The starting design is a 91-residue helical minibinder directed against a DUF86 domain-containing protein from the Parcubacteria group.

Target sequence: MKQNLFMKDDRVYLEHILEAIEKIEKYIKHADDFEDFLKKDMVADAVIRELEIIGEASNNISKKFQDENPDIPWRQIIGIRNTLIHEYFGVNKNVVWETCQYDLKPLKKIVKSLLE

Starting binder sequence: GKEEELREILELAAKSKEAAREAVEIILERAEEFSDDDLDRVARAAASGMAESDDVPAEALRKMLKKVFGEIPGEESIAERLREVYEILTQ

The two are predicted to dock like this:
């Protein structure tokens, strides 16, 4: 089983996902609650940038790896930025806030388990 | 109001696996009072609460994520999905 180079590439993208989640966790602490988050455009912009990185890194993970891990919602992760952006109104900060509060921790735990 | 109550339930659900189970049970008993979007938010918060536990196997969490974020079969309602989330939380 000598797929180390191929798996090494997938591992790099998983590491990028983990790093982006950790950055979001750090950035969101600069907002005390949702009302404070609404006032802090720089925090929101930083979070959205990292969510974009999560989507891009997930998209670069090989199809073989994705097929070997079918219980992970790859399609939803890859499209994560697109679910946050409205065609007419731009970024929906309510959805960004809830994504940060509820969706990232399960993803982080799964990514960590894949990197073990 | 109802949004404030839902926000409190979401916060409870995200605290731990045990709190997630309690929050989902509360919502299921009152499901007709809440929109499909509200029920989905509770399911997502429950997945976060389950992830708080260090002793939850990755396979169990993957099953939860598939149920919470997967596409709904044409015959399944959001309430049925939330009931399955509850079953996973009680294992």

Binder helices 1 and 3 meet at target Y102. Along helix 3, R41, R44 and E52 form salt bridges with target E98, D103 and K105, respectively. Helix 4 lays L61 and L65 over target P106 and I110, and F69 against target P73 and D103. All structures and binding effects described here are computed, and however reasonable they look, none has been measured. Each variant is compared with its parent, the best design up to that point.

## Variant 1: positions 10, 48 and 71

With L10E, S48R and E71D together, predicted binding is much weaker. In the parent, binder L10 and S48 lie against target Y102, and binder E71 pairs with target R75. The variant cannot be placed reliably. Charged side chains may crowd the tyrosine, but no single mutation can be blamed.

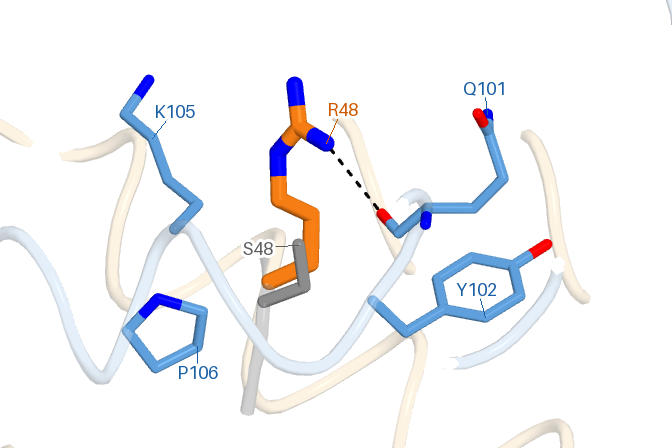
S48R near target Q101, Y102, K105 and P106, with the old side chain in gray, the new one in orange and target residues in blue. Here and below, any dashes link polar atoms that lie close in one sampled model; the text counts only contacts that most of the models share.

## Variant 2: position 65

L65F is favored by the calculation. The leucine on helix 4 touches target P106 and I110, and phenylalanine keeps these while reaching target P73, I77 and L107. The larger ring probably covers this hydrophobic patch more fully, although binder F69 loses contact with P73. This variant becomes the parent.

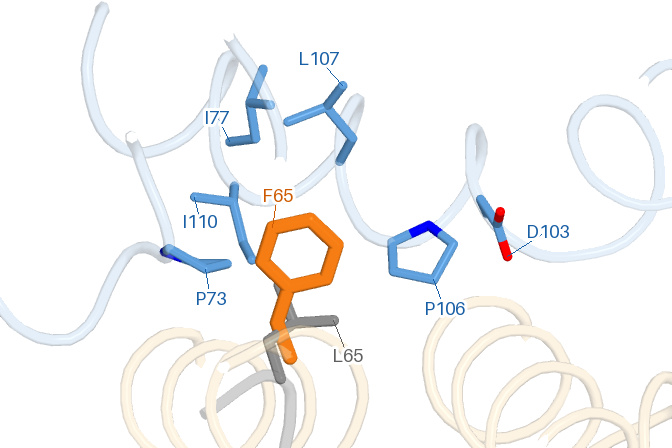
L65F with target P73, I77, P106, L107 and I110.

## Variant 3: positions 44, 47 and 53

Combining R44Y, A47M and S53W is predicted to be very harmful. In the parent, binder R44 bridges target E98 and D103, binder A47 grazes target P106, and binder S53 has a backbone hydrogen bond with target K109. No dependable complex emerges, perhaps because of the lost charge, the added bulk or both.

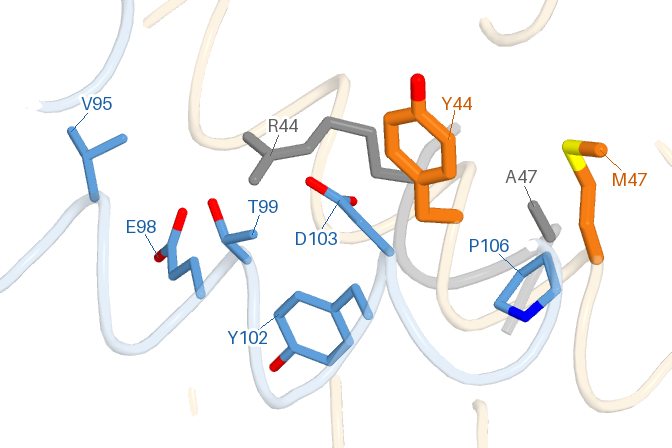
R44Y and A47M, overlaid on the parent's pose, with target E98, Y102, D103 and P106.

## Variant 4: position 54

D54W makes the design far less likely to bind, by the model. The aspartate, in the binder loop after helix 3, only brushes target K109, yet its replacement leaves the binding arrangement uncertain. Aspartate may support the loop's shape or complement the lysine's charge, though so slight a contact cannot settle the cause.

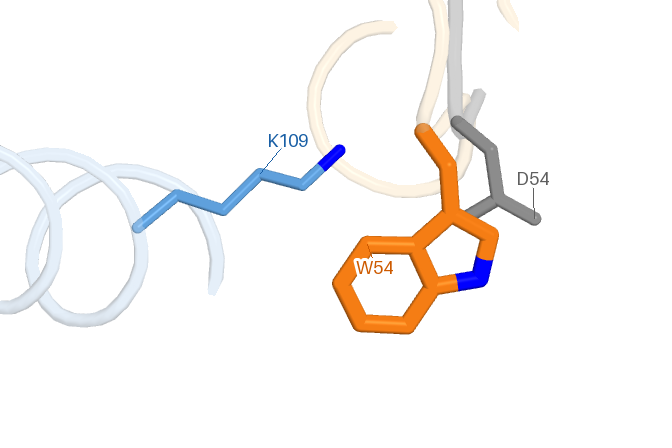
D54W, overlaid on the parent's pose, beside target K109.

## Variant 5: position 69

F69Q is expected to enhance affinity. The parent's phenylalanine on helix 4 rests against target D103, a poor chemical match for a nonpolar ring. Glutamine hydrogen-bonds to that aspartate and touches target Q76, which plausibly explains the gain. Nearby, binder F65 also reaches Q76, while binder R62 loses its hydrogen bond to target N69. The new parent carries L65F and F69Q.

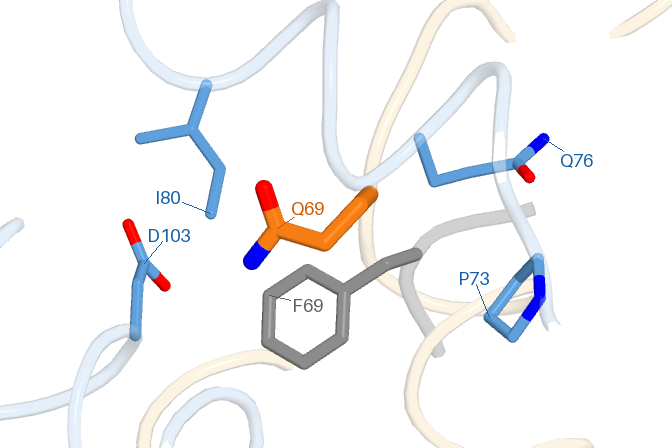
F69Q with target P73, Q76, I80 and D103.

## Variant 6: position 14

A14W is strongly disfavored by the calculation. The alanine on helix 1 makes marginal contact with target Y102, while tryptophan merely skims target Q101, and binder L10 loses contact with Y102. The indole may be too large to settle beside the tyrosine.

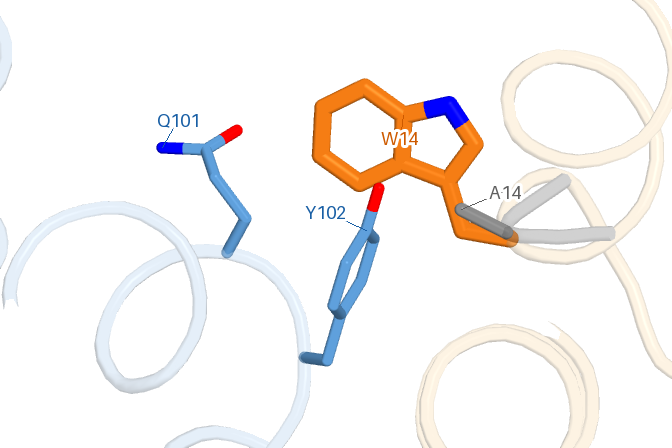
A14W with target Q101 and Y102.

## Variant 7: positions 47, 53 and 62

A47E, S53F and R62K together are expected to reduce affinity sharply. In the parent, binder A47 and S53 sit by target P106 and K109, while binder R62 hydrogen-bonds to the backbone of target D71 and lies along I72, P73 and I110. The variant finds no trustworthy placement. Like variant 3, it enlarges positions 47 and 53, so crowding there is a possible cause.

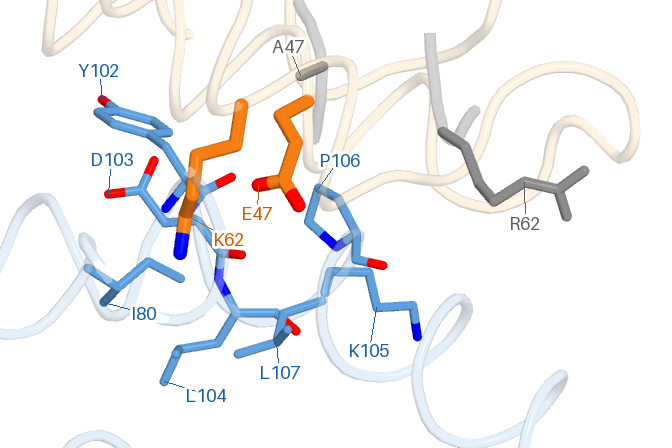
R62K and A47E, overlaid on the parent's pose, with target Y102, D103, K105, P106 and L107.

## Variant 8: positions 44, 47 and 51

For R44H, A47W and A51R, predicted binding is far weaker. Binder R44 normally pairs with target E98 and D103, A47 lies near target P106, and A51 fits against target K105 and P106, with a backbone hydrogen bond to K109. The new interface is too uncertain to interpret. Histidine is shorter and mostly uncharged, and the other replacements may hold helix 3 off the target.

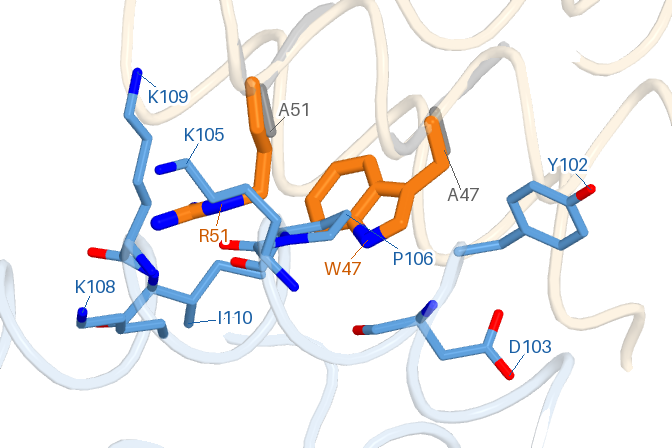
A51R and A47W, overlaid on the parent's pose, with target Y102, K105, P106 and K109.

## Variant 9: position 66

K66N is predicted to be harmless, with no clear benefit. The lysine on helix 4 contacts target P73 and Q76, whereas asparagine touches target D71, and binder Q69 picks up P73. Neither the length nor the charge of lysine appears essential. The parent is retained.

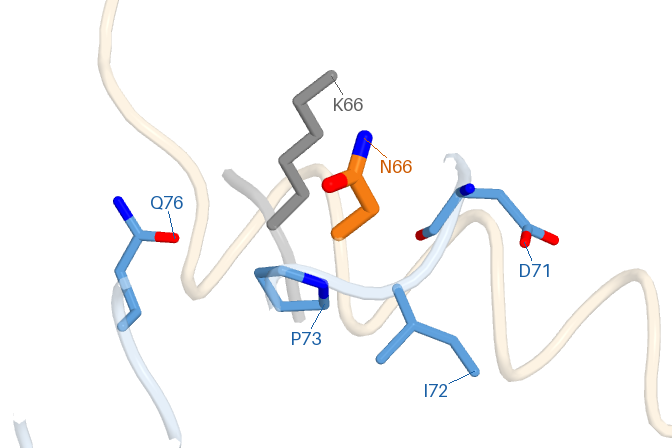
K66N with target D71, I72, P73 and Q76.

## Variant 10: position 70

G70L is disfavored by the calculation. Neither residue makes steady contact with the target from this loop after helix 4, but binder F65 loses target Q76 and I77. The effect is probably indirect, since glycine permits backbone turns that leucine adopts poorly.

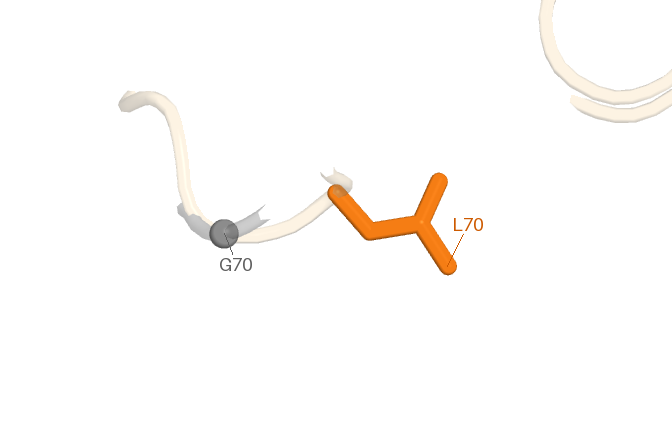
G70L, with no target residue close enough to be drawn.

## Variant 11: position 66

With K66P, the design is less likely to bind, by the model. Proline gives up the lysine's contacts with target P73 and Q76 for glancing ones with Q76 and D103, and binder Q69 loses its hydrogen bond to D103. Because asparagine is tolerated here, the likely problem is that proline distorts helix 4.

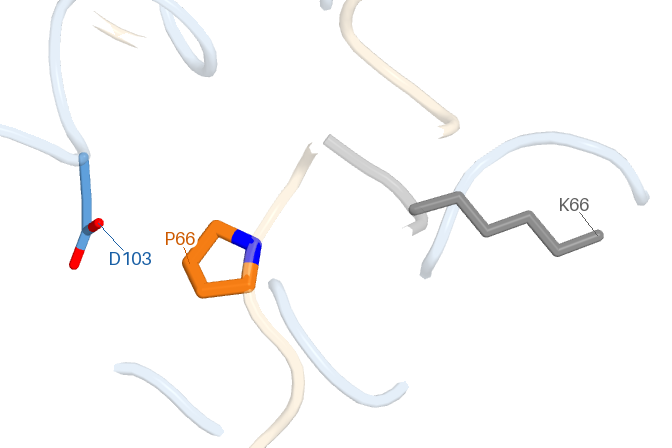
K66P, with the parent overlaid on the new pose, near target D103.

## Variant 12: positions 5, 65 and 66

E5A, F65L and K66M leave predicted binding about the same, and the parent stays. Binder position 5 has no steady target contact either way. Leucine 65 keeps target P73, P106 and I110 but loses Q76, I77, I80 and L107, while methionine 66 touches target D71 and P73. The hydrogen bond from binder Q69 to target D103 also disappears. Either the other mutations compensate, or phenylalanine matters less in this background.

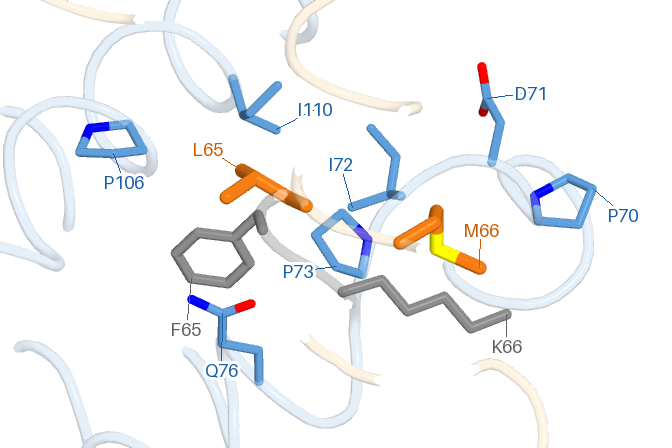
F65L and K66M with target D71, P73, Q76, P106 and I110.

## Variant 13: position 62

R62K alone is neutral in the calculation and is not carried forward. Lysine retains target I110 but loses the arginine's contacts with target D71, I72 and P73, including the hydrogen bond. These appear dispensable, which points to A47E, S53F or the combination as the problem in variant 7.

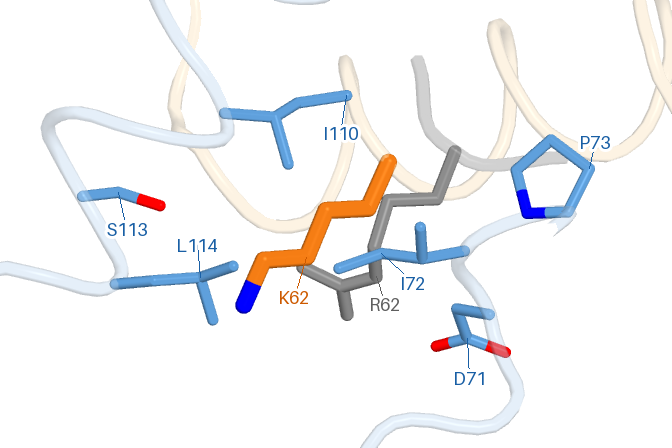
R62K with target D71, I72, P73 and I110.

## Variant 14: position 48

S48Y is predicted to be harmful. The serine on helix 3 touches target Y102 and hydrogen-bonds to the backbone of target Q101. Tyrosine spreads across Q101, Y102 and K105 but forfeits that bond, and binder F65 loses target Q76 and I77. A small polar residue seems to fit better, consistent with the result for the variant containing S48R.

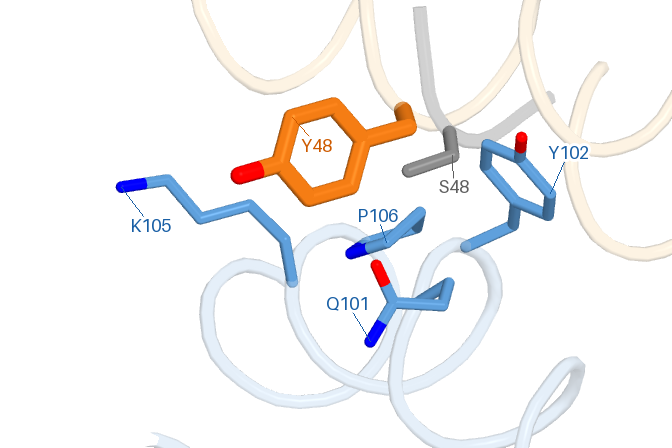
S48Y with target Q101, Y102, K105 and P106.

## Variant 15: position 52

E52L is expected to reduce affinity substantially. In this parent, the glutamate at the end of helix 3 only lightly touches target K105 and K109, whereas leucine sits against K105. Removing a negative charge near these lysines may cost more than the closer contact returns, although the contacts do not explain the size of the loss.

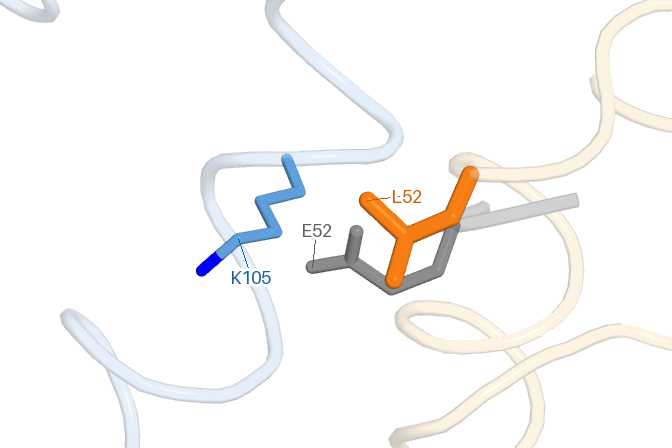
E52L beside target K105.

## Variant 16: positions 14, 58 and 66

With A14L, A58I and K66N, predicted binding is stronger, and all are kept. Leucine 14 sits against target Y102, which alanine only grazed. Isoleucine 58 on helix 4 reaches target I110 and S113, where alanine had no steady contact. Asparagine 66 exchanges target P73 and Q76 for D71, and binder R41 and R44 also gain Y102. Since K66N alone is neutral, the added hydrophobic contacts are the likelier source of the gain, but neither A14L nor A58I is tested separately.

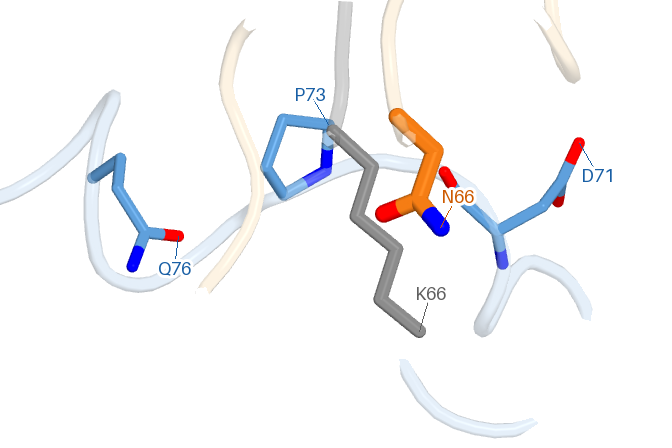
K66N with target D71, P73 and Q76.

## Final design

The best design overall is variant 16, which carries A14L, A58I, L65F, K66N and F69Q. Its predicted binding is much stronger than that of the starting design, and its interface is modelled with confidence.

Final binder sequence: GKEEELREILELALKSKEAAREAVEIILERAEEFSDDDLDRVARAAASGMAESDDVPIEALRKMFNKVQGEIPGEESIAERLREVYEILTQ

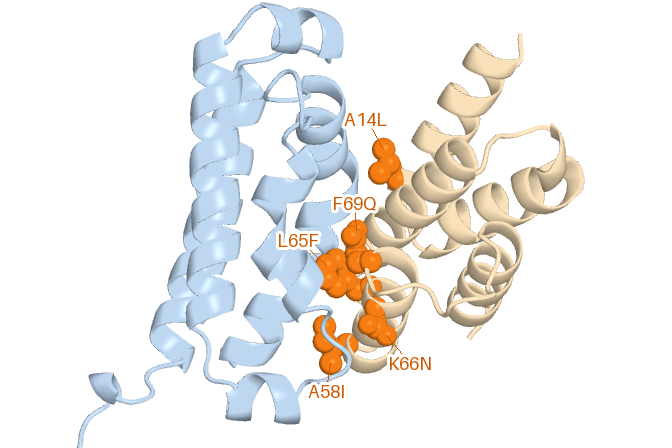
The whole final complex, with the target in pale blue, the binder in pale orange and side chains that differ from the start as orange spheres.

The predictions favor hydrophobic cover in two areas. Target Y102 is surrounded by binder L14, A45, S48, R41 and R44, with room for leucine at 14 but apparently not tryptophan. The target patch of P73, P106, L107 and I110 is covered by binder I58, L61 and F65, with phenylalanine favored over leucine at 65 in the only direct comparison.

Around these areas, the predictions favor polar complementarity: arginines at binder 41 and 44 facing target E98 and D103, glutamate at 52 facing target K105, and glutamine at 69 to hydrogen-bond with target D103. The arginines' importance is inferred from contacts and combined mutations only. Binder position 62 tolerates lysine, and 66 tolerates asparagine.

The calculations argue against proline at 66, leucine in place of E52 or G70, and large aromatics at 48 or 54. Binder positions 47, 51 and 53 are probably best kept small, although they are enlarged only alongside other mutations.